The target is a hypervirulence-associated TUDOR domain-containing protein from Dikarya, or possibly one domain of it: MPEDVKSKGGATIEKGDTVRAPYRGGKHEGQVEQIVTDEKQARNLDAKGASHAPAVVFHDQNNKKVAHKPETVTDVDKE

Its binding site is a largely polar surface of strands, loops and a stretch of helix. The binder is a nanobody, which starts as: QLQLVESGGGLVQPGGSLRLSCEASGFDSSGSTQYWYRQAPGKQRELVAFIVSNGRANYADSVKGRFTISRDNAKNTVYLQMNSLRPEDTAIYYCVTNDDSSSSGRDYWGKGTPVTVSS

Co-folded model of the target and the binder:
């Protein structure tokens, strides 16, 4: 089984990629800082949003650290 | 135990340069994302720059073109080269990491190194 973390469009998400996620009232965009695949690590993240693995972590344009499910994320660098 | 030690802060005139260092111990930081944050008196802390494990760097708009983050994995050390310094860069600068080598998931913060840019 592939162990890659896939975006909404099926791209493999890597650290440093620019990603975009929907948010109520707009979209949040930033560069991937962490890709968390361990459930215990995901539950302890110092970020707003998703608390289950897998999670993609970035700072949005408002300088807030957020975590999103990979399937909600567009990998702008690869799509 | 994980430890981050910042150094290189100090007093500098506007237009000057400083190079901050952050040495990590107690873990191998080569797989981790390393950050620099800063906090000026009376202000919220803000992200300045980060570098991910593959070497890609990201910068706050306020420091782009003036600051450079880099990593020396052999020394387990991250640097912040700060050029063309301005009074608004005055802050305590913190080195921060996530510890990808453990299941903690929490960010670890250094004690900070003060930078003062004053004419």
């Amino acid at each position: 089984m592939p162990e890659d973390v896939k975006s909404k469009g099926g791209a493999t998400i890597e650290k440093g990629d620019t990603v975009r996620a929907p948010y109520r009232g707009g979209k949040h965009e930033g560069q991937v800082e962490q890709i968390v695949t361990d459930e215990k690590q995901a539950r302890n993240l110092d970020a707003k949003g998703a608390s289950h693995a897998p999670a993609v972590v970035f700072h949005d344009q408002n300088n807030k650290k957020v975590a999103h499910k990979p399937e909600t994320v567009t990998d702008v660098d690869k799509e | 135990q994980l430890q981050l030690v910042e150094s290189g802060g100090g007093l500098v005139q506007p237009g000057g340069s400083l190079r901050l260092s952050c040495e990590a111990s107690g873990f191998d930081s080569s797989g981790s994302t390393q950050y620099w944050y800063r906090q000026a008196p009376g202000k919220q802390r803000e992200l300045v720059a980060f570098i991910v494990s593959n070497g890609r760097a990201n910068y706050a708009d306020s420091v782009k073109g003036r600051f450079t983050i880099s990593r020396d994995n052999a020394k387990n050390t991250v640097y912040l080269q700060m050029n063309s310094l301005r009074p608004e860069d005055t802050a305590i600068y913190y080195c921060v990491t996530n510890d990808d080598s453990s299941s903690s998931g929490r960010d670890y913060w250094g004690k900070g190194t003060p930078v003062t840019v004053s004419s």

Numbering runs sequentially along each chain. At the outset, the binder's CDR1 and CDR2 loops cover target Lys15 to Asp17, Gln31 and Glu33, its framework meets target His59, and CDR3 reaches target Gln34, Asn44, Asp46 and Lys65. All structures and binding outcomes here are computed rather than measured.

Should the binder carry Asp100→Trp + Ser103→Gln, its affinity is predicted to fall. In CDR3, Asp100 forms a salt bridge with target Lys15, while Ser103 only grazes the surface. Trading that charge for a bulky ring may be the cost, although the variant cannot be placed reliably.

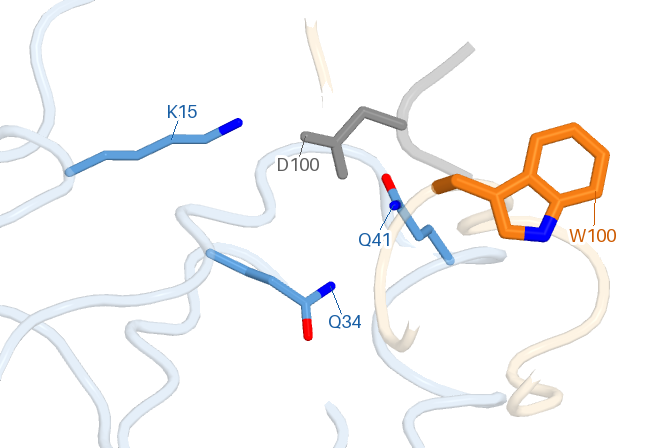
Asp100→Trp is overlaid on the earlier pose near target Lys15, Gln34 and Gln41, with the old side chain gray, the new one orange and target residues blue. In every panel, a dashed line is a polar contact in that particular model; the description keeps to bonds found in a majority of the models.

What Asn54→Glu + Gly105→Lys produces is much weaker predicted binding. Asn54 in CDR2 hydrogen-bonds to the backbone of target Lys15, and Gly105 in CDR3 lies beside the target's helix. No dependable complex emerges, but glutamate cannot donate a hydrogen bond as asparagine can, and lysine may crowd the helix.

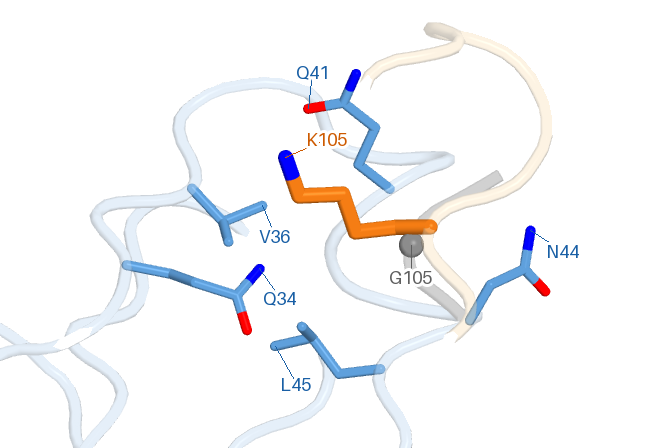
Gly105→Lys is shown with target Gln41, Asn44 and Leu45.

After Phe50→Leu + Arg106→Glu, the binder is expected to bind far more loosely. Phe50 in CDR2 rests against target Gln31 and Glu33, and Arg106 in CDR3 pairs with target Asp46. The new contacts are uncertain; leucine probably covers less surface, while glutamate would set one acid against another.

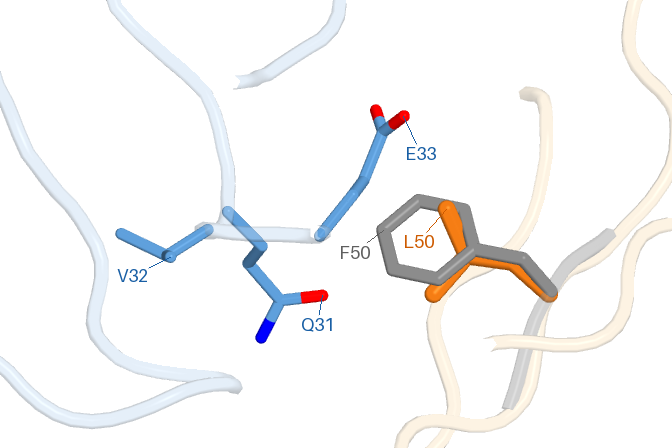
Phe50→Leu is overlaid on the earlier pose beside target Gln31, Val32 and Glu33.

Once Val52→Leu + Ser104→Thr is introduced, the modelled interaction weakens. Val52 in CDR2 leans on target Lys15, and Ser104 in CDR3 bonds through its backbone to target Asn44. Both replacements add bulk that may fit poorly, though no reliable structure confirms this.

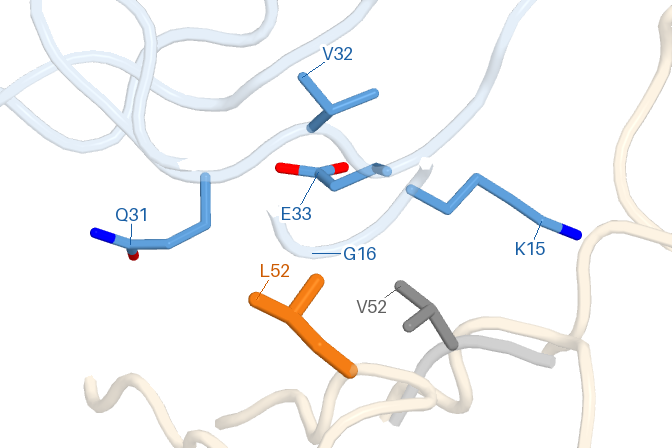
Val52→Leu is shown with target Lys15, Gly16 and Glu33.

Tyr35→Thr + Ala57→Leu seems to hurt predicted binding badly. Tyr35 in CDR1 hydrogen-bonds to target Glu33 and lies against target His59, while Ala57 in CDR2 just brushes target Gln31. With the variant's position unresolved, either the lost ring or the larger leucine could be responsible.

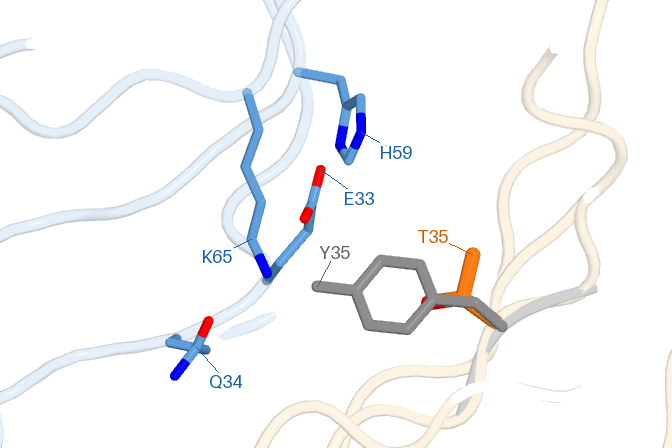
Tyr35→Thr is overlaid on the earlier pose near target Glu33 and His59.

Should the binder carry Gly31→Gln + Gly105→Leu, its computed affinity drops. Gly31 in CDR1 makes a backbone hydrogen bond to target Lys15, and Gly105 skims the helix. Side chains here may restrict loop shapes that glycine allows, but the new geometry is unknown.

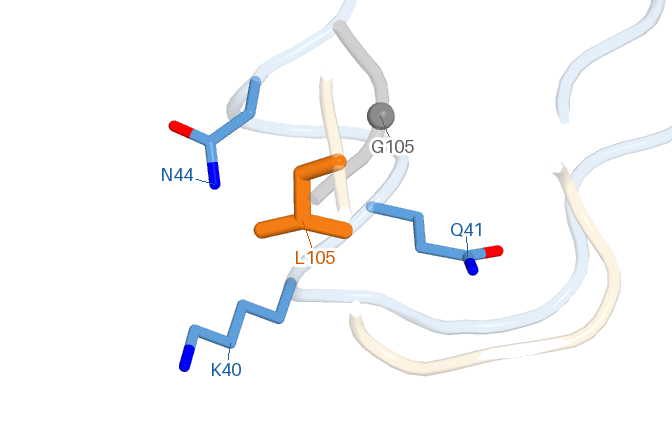
Gly105→Leu is shown with target Lys40, Gln41 and Asn44.

Asn58→Thr + Ser103→Gly produces tighter predicted binding, and this variant replaces the starting design as the current lead. In CDR2, Thr58 stays against target Gln31 but gives up asparagine's hydrogen bond, while Gly103 remains at the fringe of the site. These contacts do not explain the gain.

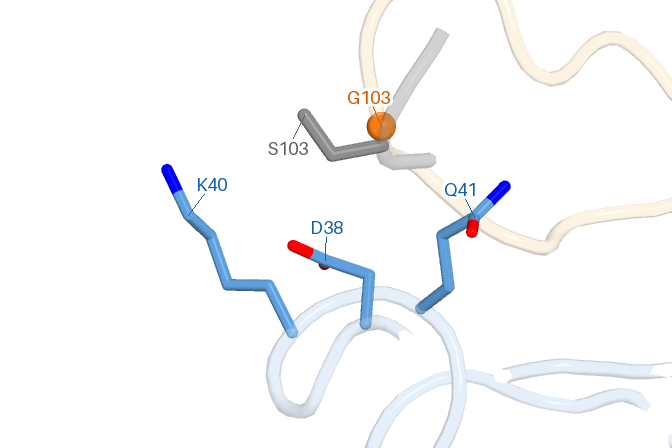
Ser103→Gly is shown with target Asp38, Lys40 and Gln41.

After Phe50→Arg + Arg106→Gln, the binder is predicted to bind far more loosely than the current lead. Phe50 now spans target Gln31, Val32 and Glu33, whereas Arg106 makes only glancing contact. Replacing the ring with a charge is therefore the likelier cause, though the variant settles into no clear orientation.

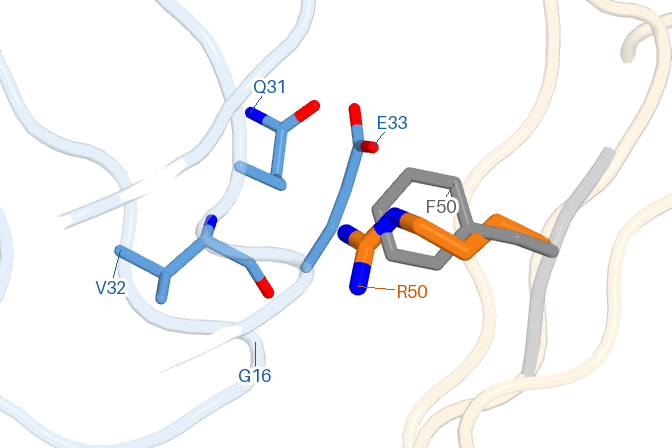
Phe50→Arg is overlaid on the earlier pose beside target Gln31, Val32 and Glu33.

Once Arg56→Asn + Thr58→Asn is introduced, the computed interaction weakens. In CDR2, Asn56 keeps a hydrogen bond to the backbone of target Gly16 but loses arginine's salt bridges to target Asp17 and Asp77. Asn58 scarcely reaches target Gln31, and Phe50 loses its contact there. Lost charge and looser packing may both contribute.

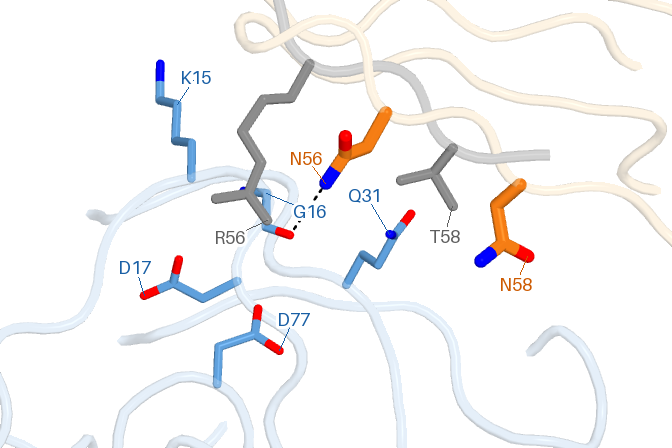
Arg56→Asn + Thr58→Asn is shown with target Gly16, Asp17, Gln31 and Asp77.

Arg56→Lys + Asp100→Thr appears to help predicted binding, and the pair is carried forward. Lys56 still holds target Gly16, though without the salt bridges. Asp100 had been left only brushing target Gln41; Thr100 bonds to it through the backbone and nestles against target Val36. Gly103 also gains a bond to target Gln41, and Tyr35 one to target Gln34. A better-seated CDR3 plausibly outweighs the lost ion pairs.

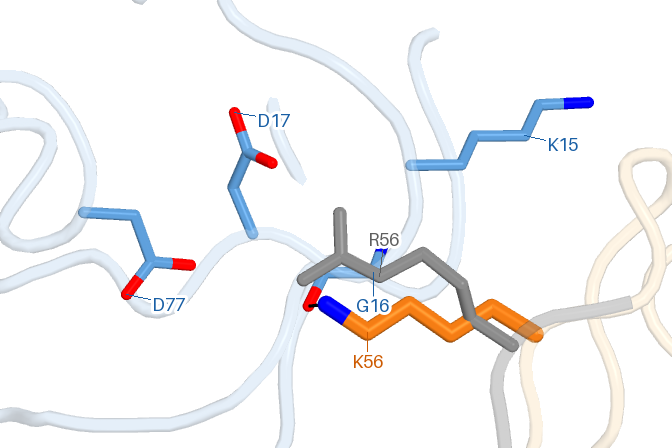
Arg56→Lys is shown with target Gly16, Asp17 and Asp77.

Should the binder carry Asn98→Tyr + Asp107→Asn, its expected affinity falls sharply. In CDR3, Asn98 contacts target Gln34, and Asp107 pairs with target Lys65 despite lying near the like-charged target Asp46. The complex becomes ill defined. Neutralizing Asp107 may sacrifice more attraction than it relieves repulsion, or tyrosine may be too bulky.

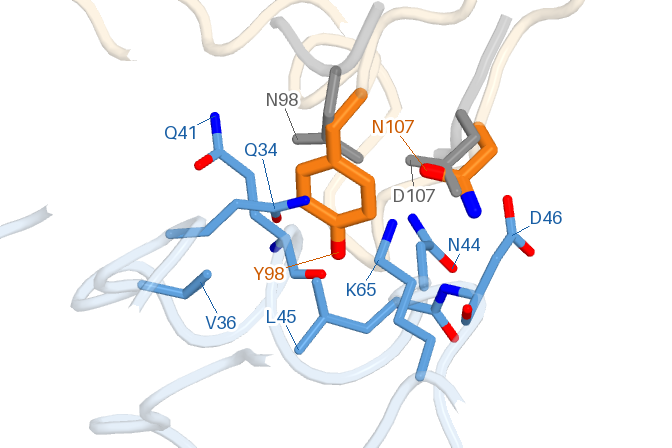
Asn98→Tyr + Asp107→Asn is overlaid on the earlier pose near target Gln34, Asp46 and Lys65.

What Phe50→Trp + Gly103→Val produces is much weaker modelled binding. Tryptophan may overfill the space Phe50 occupies over target Gln31 to Glu33, and valine may distort the backbone through which Gly103 bonds to target Gln41. No trustworthy structure separates these possibilities.

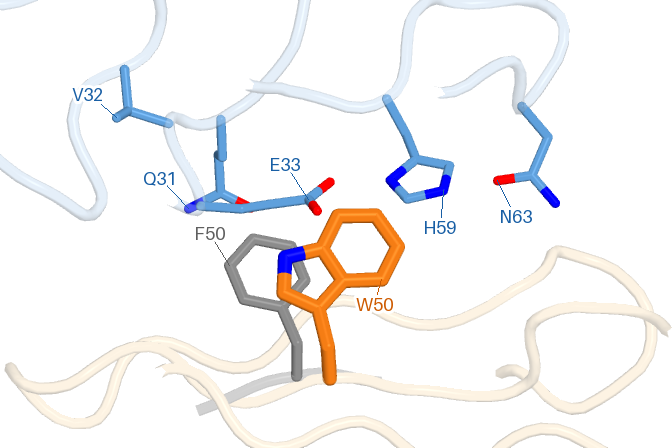
Phe50→Trp is shown with target Gln31, Val32 and Glu33.

After Tyr35→His + Asp107→Pro, binding is predicted to be far looser. Histidine may not reproduce Tyr35's bonds to target Glu33 and Gln34. Proline removes the charge facing target Lys65 and could disrupt the backbone bond to target Asp46. Where the variant sits is unclear.

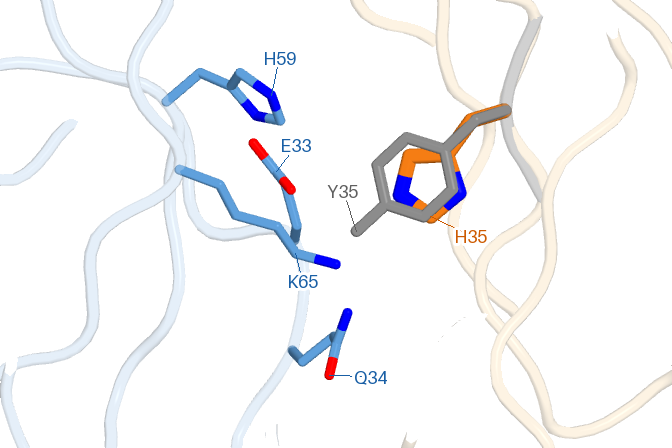
Tyr35→His is overlaid on the earlier pose near target Glu33 and Gln34.

Once Phe50→Asn + Val52→Arg is introduced, the predicted interaction weakens greatly. This step removes two nonpolar side chains that lie against target Glu33, and leaves no convincing arrangement. Arginine may also be repelled by target Lys15, which Val52 touches.

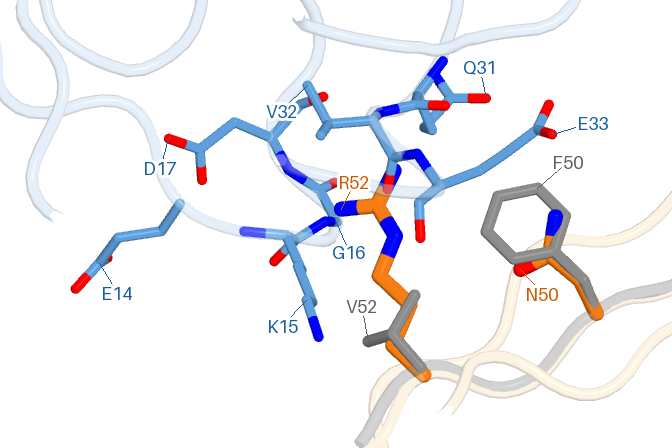
Phe50→Asn + Val52→Arg is overlaid on the earlier pose near target Lys15, Gln31 and Glu33.

Thr58→Asn + Ser104→Asn seems to hurt computed binding. Asn58 regains its hydrogen bond to target Gln31, and Asn104 keeps the backbone bond to target Asn44. Other bonds form too, but framework Leu47 loses its bond to target Asn63, and Val52 and Arg106 lose packing against target Glu33 and Asn44, respectively. The added hydrogen bonds apparently do not repay these losses.

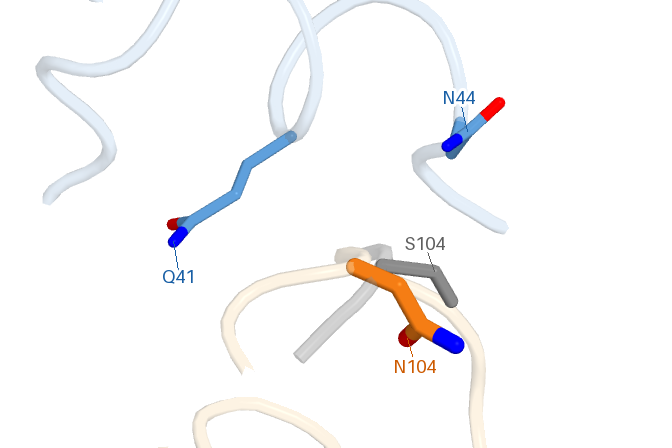
Ser104→Asn is shown with target Gln41 and Asn44.

Should the binder carry Asn98→Asp + Thr100→Val, its predicted affinity falls steeply. The original residues rest on target Gln34 and Val36, and their replacements cannot be located with confidence. Because both mutations roughly preserve shape, the new charge or the missing hydroxyl is the probable cause.

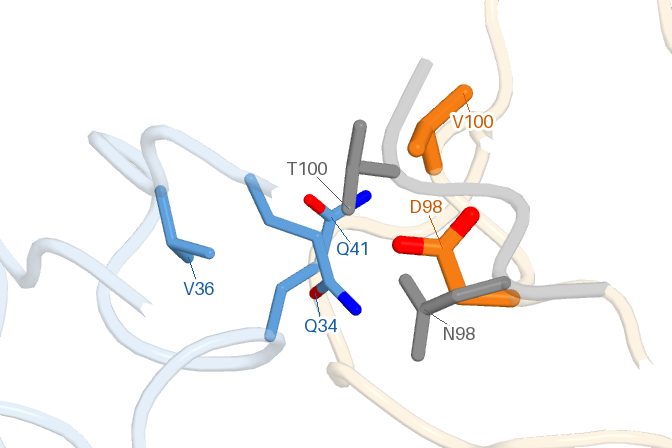
Asn98→Asp + Thr100→Val is overlaid on the earlier pose near target Gln34, Val36 and Gln41.

Ser29→Phe + Asn98→Met produces tighter modelled binding and becomes the current lead. Met98 keeps asparagine's contact with target Gln34 and extends to target Val36, which should suit a flexible, nonpolar chain. Arg106 recovers its salt bridge to target Asp46, while Leu47 and Thr100 lose their backbone bonds. Position 29 in CDR1 makes no lasting contact before or after, though an indirect contribution is possible.

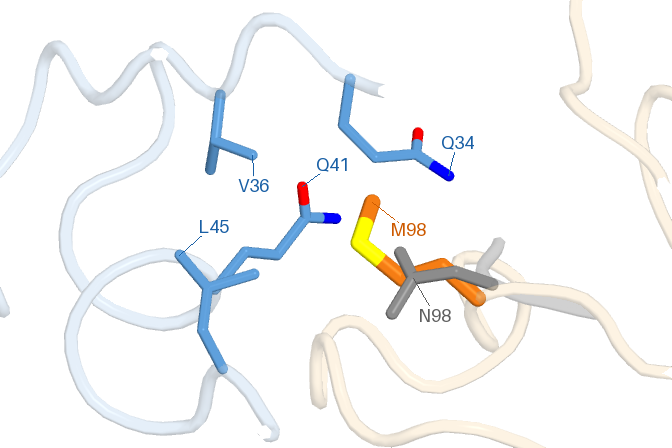
Asn98→Met is shown with target Gln34 and Val36.

After Tyr35→Ser + Gly103→Ser, the binder is expected to bind more tightly, and both mutations are kept. Ser35 gives up tyrosine's hydrogen bonds and only grazes target Glu33, and Ser103 loses glycine's faint contact with the helix. Yet Leu47 and Thr100 regain their backbone bonds to target Asn63 and Gln41, suggesting that the binder settles better as a whole. The ring at 35 is thus dispensable here, so the earlier losses with threonine and histidine may owe much to their partner mutations.

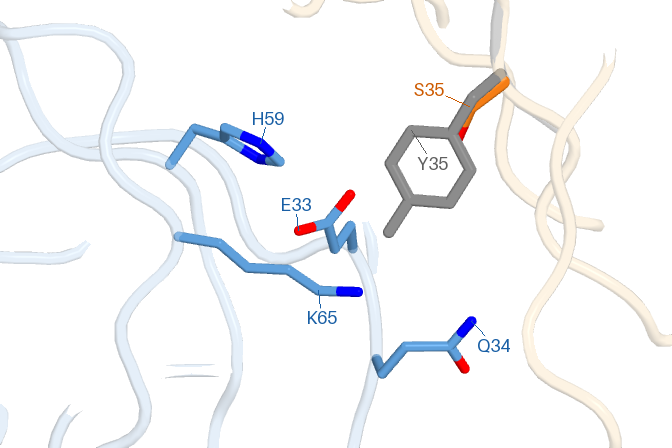
Tyr35→Ser is shown with target Glu33, Gln34 and His59.

This lead is the best design overall, with a confidently modelled interface and much stronger predicted binding than the start. It carries Ser29→Phe + Tyr35→Ser + Arg56→Lys + Asn58→Thr + Asn98→Met + Asp100→Thr: QLQLVESGGGLVQPGGSLRLSCEASGFDFSGSTQSWYRQAPGKQRELVAFIVSNGKATYADSVKGRFTISRDNAKNTVYLQMNSLRPEDTAIYYCVTMDTSSSSGRDYWGKGTPVTVSS

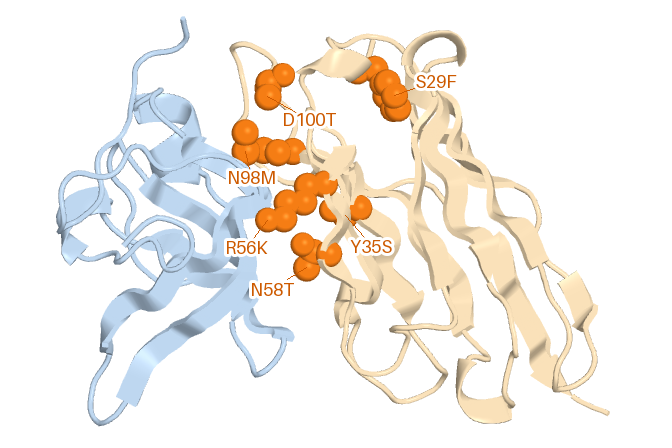
The final complex shows the target in pale blue and the binder in pale orange, with side chains that differ from the start as orange spheres.

Because every step pairs two mutations, preferences at single positions remain inferences. Along the target's Gln31 to Val36 stretch, the predictions favor close packing by moderately sized binder side chains: phenylalanine at 50, threonine at 58 and methionine at 98, with threonine at 100 beside target Gln41. Around this core they favor complementary charges, with binder Lys56, Arg106 and Asp107 facing target Asp77, Asp46 and Lys65, respectively. Binder Gly31 and Val52 hold target Lys15, Thr33 bonds to the backbone of target Glu33, and framework Tyr37 and Leu47 engage target His59. Position 35 can be small, and 103 accepts glycine or serine.

The predictions argue against replacing binder Phe50 or Asp107, removing the positive charge at 56 or 106, placing an acid or a ring at 98, and adding bulk at 52, 104 or 105. Overall, they appear to reward a well-seated interface more than any single side-chain hydrogen bond.